# Designing a minibinder against an Amycolatopsis glyoxalase

The target is a glyoxalase from Amycolatopsis.

Target sequence: MTILKTYARLWADDLDGTLPVLRELTGEEPHLRLAFERVELGAIGDFLVIAGPAAERAKYAHASATVLVDDLDEAEATLEASGATITTAKTAGPTGRFLYARHAGGAEAEYVEWTPDLVRRILG

Starting binder sequence: SPLLSLITVAFALIAQEIKEKYENGEITPEEREEYLEFLEESRDFFLEHGEVEFAAMFFSLYEKVKNQ

The two are predicted to dock like this:
């Protein structure tokens, strides 16, 4: 099992107010930008910015990171053996699988396994 | 909802790529079948999880590609 990418989640009022400084800090352009429900999402470097009204972005604030792995079954086994709690059961969809886990110290993260095609398209 | 994090972004990214190819007339016969399956599965996934508005976006694109 290999971690392919780790995104630190950031919360903001809007993407246009946050992306410019992240471009300066990372030297990169966003590789994902889209609107979903009442928030906008922007991925740049190792950041995933969740932007929108405070009440709307707070819905996603329970997790501080999104971790992309190449084998979610192995990741789940490792998390459970370490004493982490699976807070959202492993769920499959057309683009891959995901789960949420809360680590023993209280930090919660999303663990994601994308299809190989999606990994190539987004991460290159 | 926790189901709407990064995996949801991946659905939207794929849909955007399909939409661009549809608008440019670049969808091959082989891609058309794959795209229709993806769009229908994505619609069903979001409906199953109560995301009616997002599901409608996938269905709208499905109908465009199907009628191409």
């Amino acid at each position: 099992m290999t971690i392919l990418k780790t995104y630190a989640r950031l919360w903001a009022d809007d993407l246009d107010g946050t992306l410019p400084v992240l471009r300066e800090l990372t030297g990169e352009e966003p590789h994902l930008r889209l609107a979903f429900e009442r928030v906008e999402l922007g991925a740049i470097g190792d950041f995933l910015v969740i932007a929108g009204p405070a009440a709307e972005r707070a819905k996603y604030a329970h997790a501080s990171a999104t971790v992309l792995v190449d084998d979610l079954d192995e990741a789940e086994a490792t998390l459970e053996a370490s004493g982490a709690t699976i807070t959202t059961a492993k769920t499959a969809g057309p683009t891959g699988r995901f789960l949420y886990a809360r680590h023993a110290g209280g930090a919660e993260a999303e663990y994601v396994e994308w299809t190989p095609d999606l990994v190539r398209r987004i991460l290159g | 909802s926790p189901l709407l994090s990064l995996i949801t972004v991946a659905f939207a990214l794929i849909a955007q790529e399909i939409k661009e190819k549809y608008e440019n007339g670049e969808i091959t016969p082989e891609e058309r079948e794959e795209y229709l399956e993806f769009l229908e599965e994505s619609r069903d996934f979001f409906l199953e999880h109560g995301e009616v508005e997002f599901a409608a976006m996938f269905f709208s694109l499905y109908e465009k590609v199907k009628n191409q």

All structures and outcomes here are computed rather than measured, with the effect of each replacement inferred from a predicted complex.

## Variant 1: F54H

With F54H, the target is predicted to be bound better than by the starting design. In the binder's third helix, F54 rests against the target's F36. Histidine keeps that contact and also reaches the target's E37. A ring that can hydrogen bond plausibly suits this border between aromatic and acidic surface, although contacts also shift along the binder's N-terminal segment. This variant becomes the reference, the design that later ones are built on and compared with.

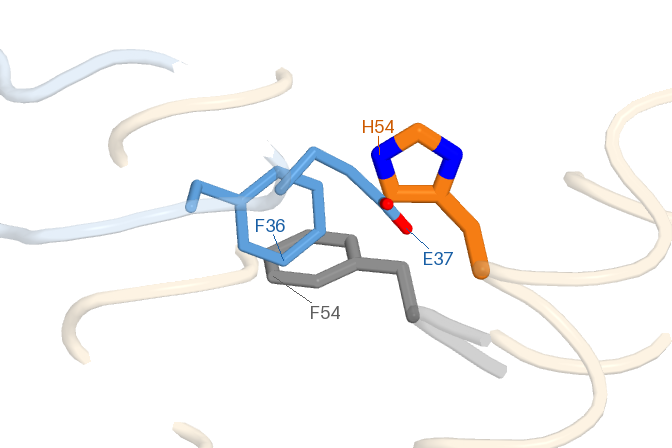
F54H beside the target's F36 and E37, with the old side chain gray, the new one orange and target residues blue. Only one of the repeated predictions is pictured each time, with dashes for its possible hydrogen bonds; the text follows the consensus of the predictions, so the two can differ.

## Variant 2: F45M

The prediction for F45M is a loss in binding. From the binder's second helix, F45 lies across the target's T91, A92, G93 and P94, whereas methionine only grazes A92 and G93. This stretch offers little side-chain bulk, and a broad, flat ring probably covers it better than a flexible chain. F45 stays.

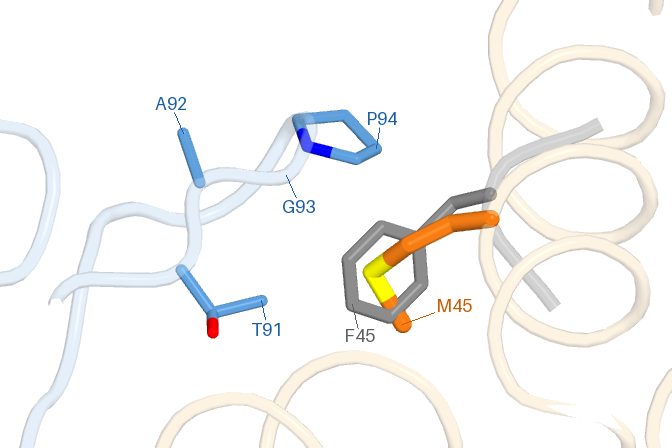
F45M with the target's T91, A92, G93 and P94.

## Variant 3: P2M

P2M is expected to make the binder inferior to the reference. P2, in the binder's N-terminal loop, has no persistent contact in the reference, and methionine merely brushes the target's E37. Meanwhile, the binder's A12 and H54 both lose the target's F36. Proline may help by restraining the loop, and it is retained.

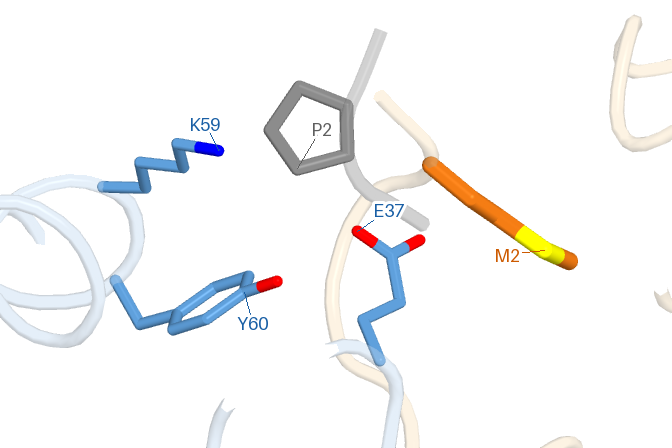
P2M with the target's E37, K59 and Y60.

## Variant 4: L6W

After L6W, the target is predicted to be bound about as well as by the reference. In the binder's first helix, L6 nestles among the target's Y7, L48, T66, V112 and W114, with a backbone hydrogen bond to E110. Tryptophan gives all of this up and meets the target's F98 in an altered pose, perhaps because it is too large for the leucine site. The contacts do not explain why this costs so little. L6 is kept.

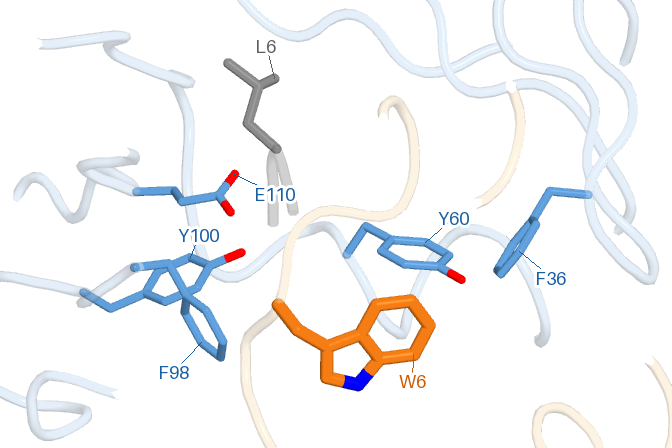
L6W with the target's F36, Y60, F98, Y100 and E110, the old binder superimposed on the new pose.

## Variant 5: E17G

For E17G, the computed result is a loss in binding. E17, further along the binder's first helix, forms a salt bridge with the target's R121. With glycine, the binder can no longer be placed reliably. The replacement removes the charge and introduces a poor helix former, and either could be responsible. E17 remains.

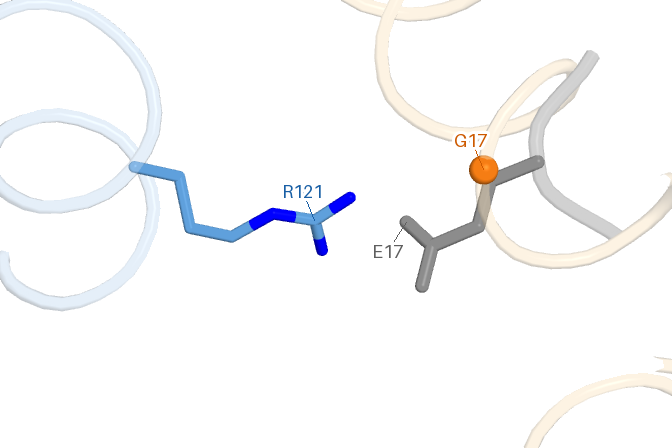
E17G and the target's R121, with the variant superimposed on the earlier design's pose.

## Variant 6: L4A

L4A leaves the binder on par with the reference in predicted binding. In the N-terminal loop, L4 touches the target's Y60 and makes a backbone hydrogen bond to its Y100. Alanine preserves both interactions, which suggests that the rest of the leucine side chain contributes little. The reference is unchanged.

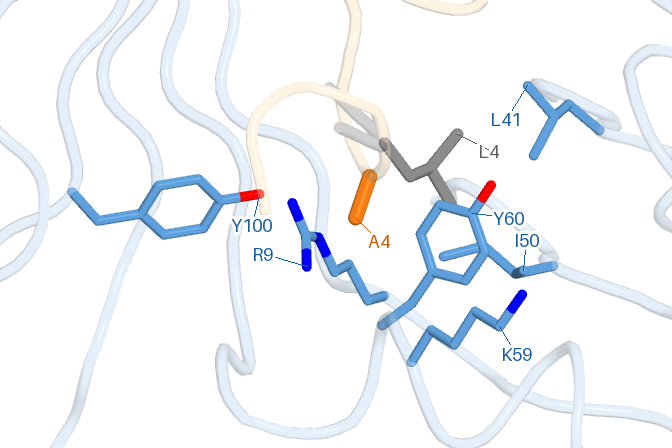
L4A with the target's R9, L41, I50, K59, Y60 and Y100.

## Variant 7: H54R

Following H54R, the target is expected to be bound worse than by the reference. Like histidine, arginine contacts the target's F36 and E37, and it even adds a salt bridge to E37. Elsewhere, however, the binder's A12 loses the target's F36, and its F45 loses P94. The longer side chain may form its ion pair at some cost to the fit of the helices. H54 stays.

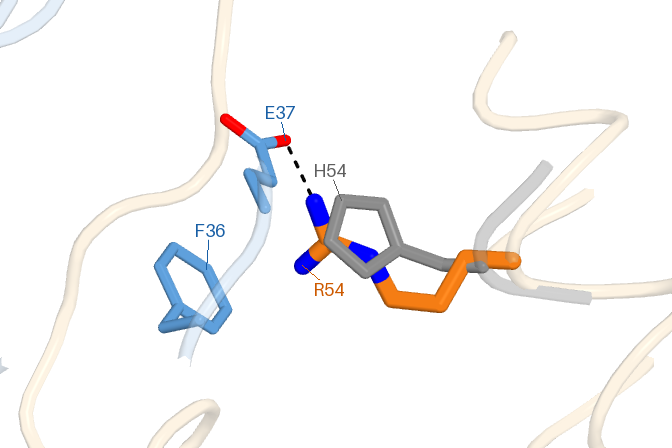
H54R beside the target's F36 and E37.

## Variant 8: F45T

The modelled effect of F45T is a loss in binding. The phenylalanine's cover over the target's T91 to P94 is removed, and no dependable pose emerges. Threonine is short, polar and beta-branched, so it probably neither spans that surface nor supports the helix well. Together with F45M, this argues for the ring, which is retained.

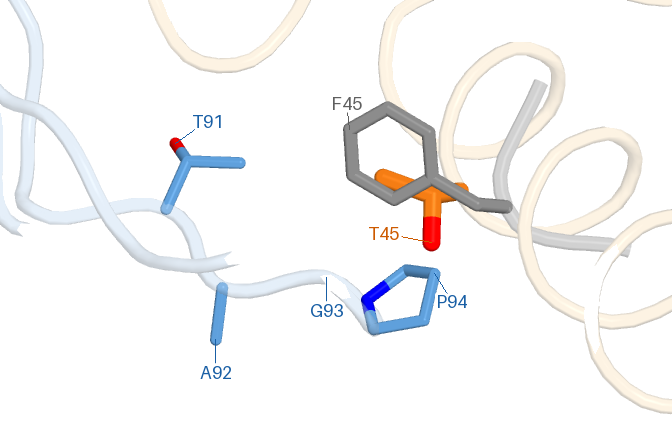
F45T with the target's T91, A92, G93 and P94.

## Variant 9: L6M

L6M is predicted to make the binder inferior to the reference. Methionine occupies much the same site as leucine, against the target's L48, T66, V112 and W114. It keeps the backbone hydrogen bond to E110 and adds one to W114, but loses Y7. Branched leucine may fit this site more snugly, though the tolerance of L6W, in a different pose, shows that the Y7 contact is no strict requirement. L6 is kept.

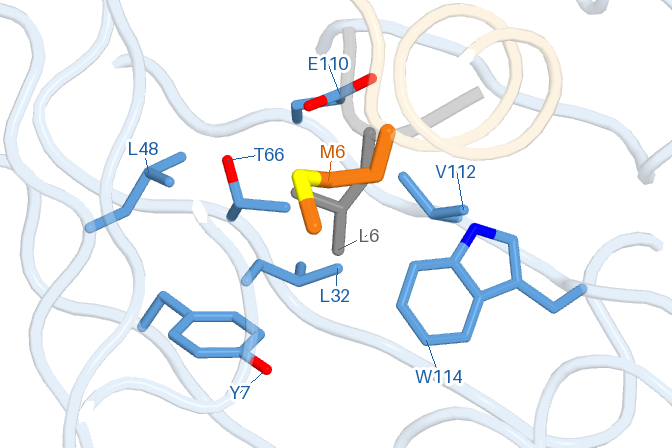
L6M among the target's Y7, L32, L48, T66, E110, V112 and W114.

## Variant 10: H49F

With H49F, the target is predicted to be bound worse than by the reference. The binder's H49, in the second helix, touches the target's T91, and phenylalanine does the same. The extra hydrophobicity finds no new partner, but the contacts offer no clear reason for the decline. H49 remains.

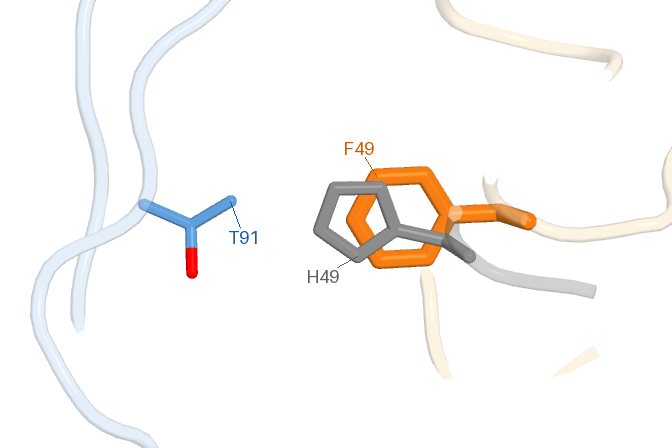
H49F beside the target's T91.

## Variant 11: L13R

The prediction for L13R is a loss in binding. From the binder's first helix, L13 meets a hydrophobic patch formed by the target's L32, L34 and I122. Arginine holds on to L32 and I122 but loses L34. A positive charge is probably unwelcome on this nonpolar surface, particularly with the target's R121 nearby. L13 stays.

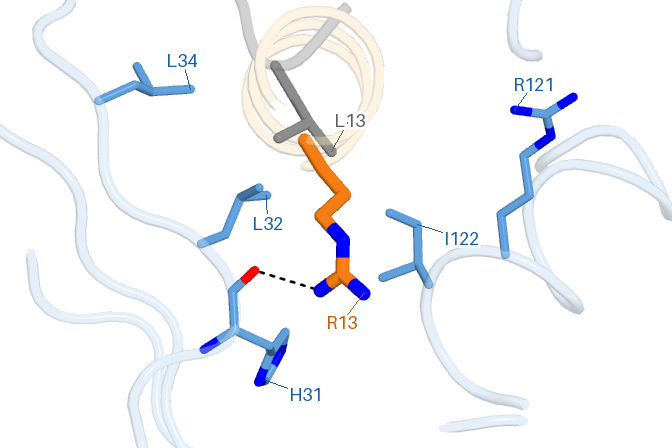
L13R with the target's H31, L32, L34, R121 and I122.

## Variant 12: E41I

E41I is expected to leave the binder inferior to the reference. E41, in the binder's second helix, lies against the target's P94, and with isoleucine the complex has no reliable arrangement. So modest a contact hardly explains this. Glutamate may matter more as a soluble, helix-favoring residue, and it is retained.

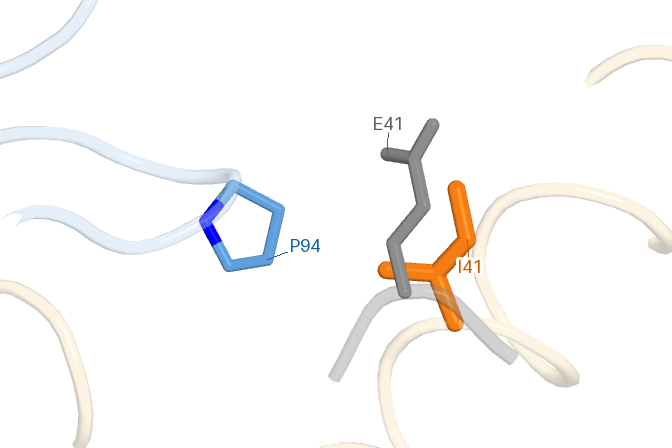
E41I beside the target's P94.

## Variant 13: L4F

Following L4F, the target is predicted to be bound far better than by the reference. Phenylalanine keeps the contact with the target's Y60 and the backbone hydrogen bond to Y100, and extends to R9, F36, L41 and I50. The ring appears to fill a largely hydrophobic pocket that leucine leaves mostly empty, which would also explain why trimming to alanine made little difference. The binder's first helix adjusts too, with I7 gaining a backbone hydrogen bond to the target's T95. This variant, F54H+L4F, becomes the reference.

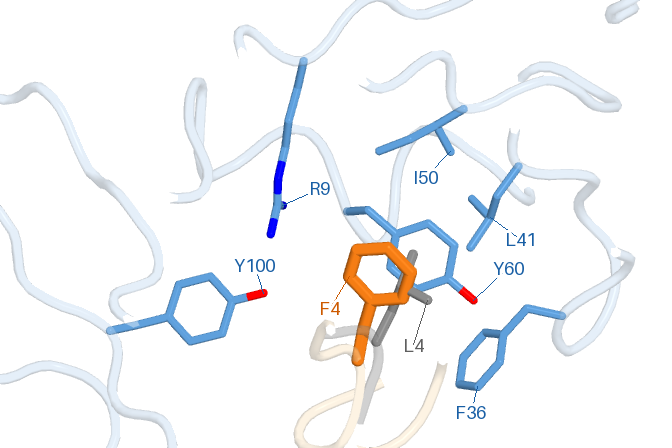
L4F among the target's R9, F36, L41, I50, Y60 and Y100.

## Variant 14: I7V

The computed result for I7V is a gain in binding. In the binder's first helix, valine keeps isoleucine's contacts with the target's G96, R97 and F98, along with the backbone hydrogen bond to T95. On either side, the binder's L6 picks up the target's L48, and its F11 picks up G93. The smaller side chain may let the helix settle more closely against this strand. I7V joins the reference.

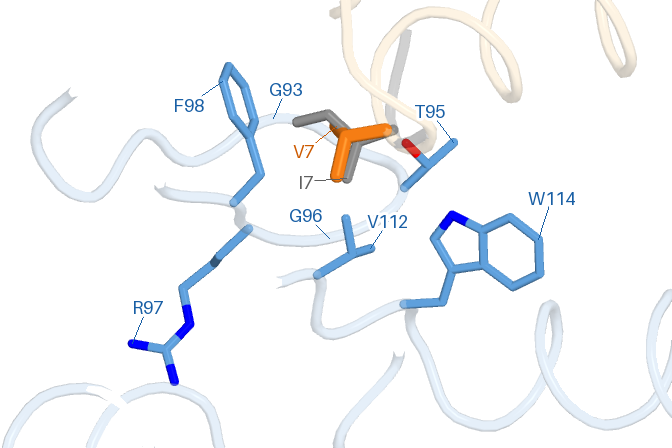
I7V with the target's G93, T95, G96, R97, F98, V112 and W114.

## Variant 15: S5N

S5N makes the binder far inferior to the reference in predicted binding. S5, just before the binder's first helix, touches the target's F98 and hydrogen bonds to its E110. Asparagine keeps the F98 contact but loses the hydrogen bond. The flanking binder residues suffer as well, F4 losing the target's R9 and L6 losing L48. The site probably needs a short hydroxyl side chain to reach E110 without displacing its neighbors. S5 stays.

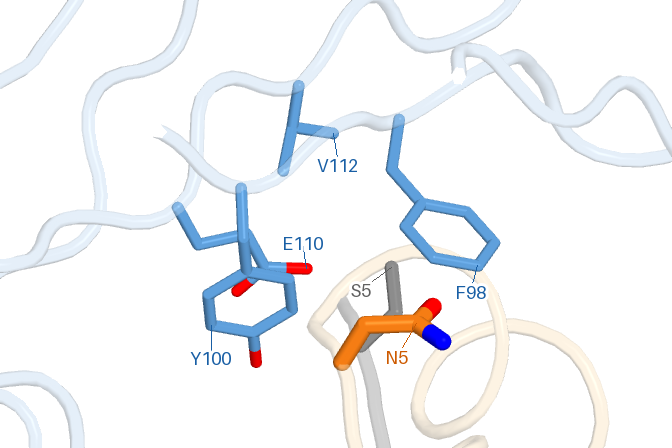
S5N with the target's F98, Y100, E110 and V112.

## Variant 16: L13W

With L13W, the target is expected to be bound about as well as by the reference. The binder's L13 now contacts the target's L32 and I122, and tryptophan keeps both while adding L118. Taken with L13R, this suggests that nonpolar character matters more here than size. L13 is kept.

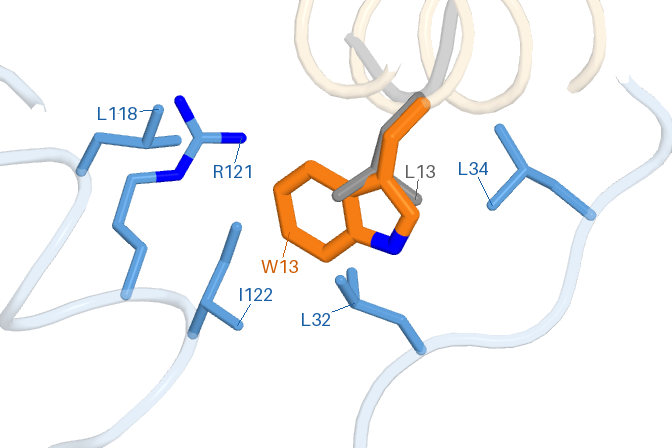
L13W with the target's L32, L34, L118, R121 and I122.

## Variant 17: F11M

The prediction for F11M is a gain in binding. From the binder's first helix, F11 lies over the target's G93, P94 and T95, while methionine touches only P94 and T95. Other contacts also lapse, including that of the binder's E41 with the target's P94. A flexible chain may ease crowding around this loop, but the contacts themselves do not account for the improvement. F11M is carried forward.

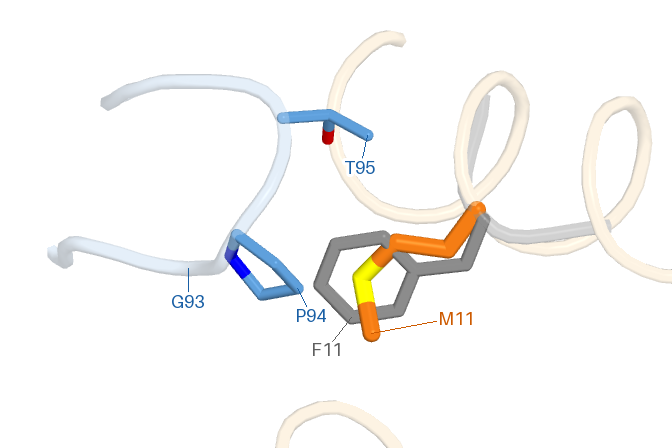
F11M beside the target's G93, P94 and T95.

## What this target wants from a binder

The best design is L4F+I7V+F11M+F54H. It is predicted to bind far better than the starting design, with a confidently modelled interface.

Final binder sequence: SPLFSLVTVAMALIAQEIKEKYENGEITPEEREEYLEFLEESRDFFLEHGEVEHAAMFFSLYEKVKNQ

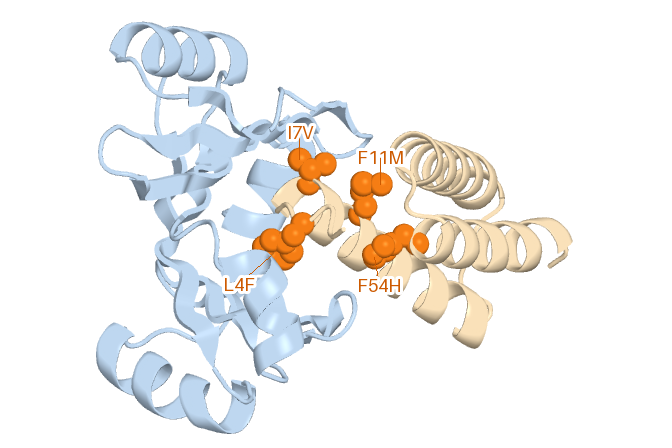
The final complex, with the target pale blue, the binder pale orange and the side chains that differ from the start as orange spheres.

The binder's N-terminal loop and first helix carry most of the interface. Here the predictions favor phenylalanine at position 4, in the pocket around the target's F36, L41, I50 and Y60, and serine at 5, hydrogen bonded to the target's E110. They favor leucine at 6 near the target's Y7 and W114, though tryptophan does about as well in another pose. Along the target's P94 to F98, slimmer hydrophobic residues are preferred, with valine at binder position 7 and methionine at 11. Position 13 accepts leucine or tryptophan, and glutamate at 17 pairs with the target's R121.

On the binder's other helices, the predictions favor phenylalanine at 45 over the target's T91 to G93, and histidine at 54 between the target's F36 and E37. P2, E41 and H49 of the binder are best left alone, though the reasons are less clear.

The predictions disfavor asparagine at binder position 5, methionine at 6, arginine at 13 or 54, glycine at 17, and exchanging the ring at 45 for methionine or threonine. Added contacts alone are a poor guide, since a new salt bridge can accompany a predicted loss, and a smaller side chain can bring a predicted gain.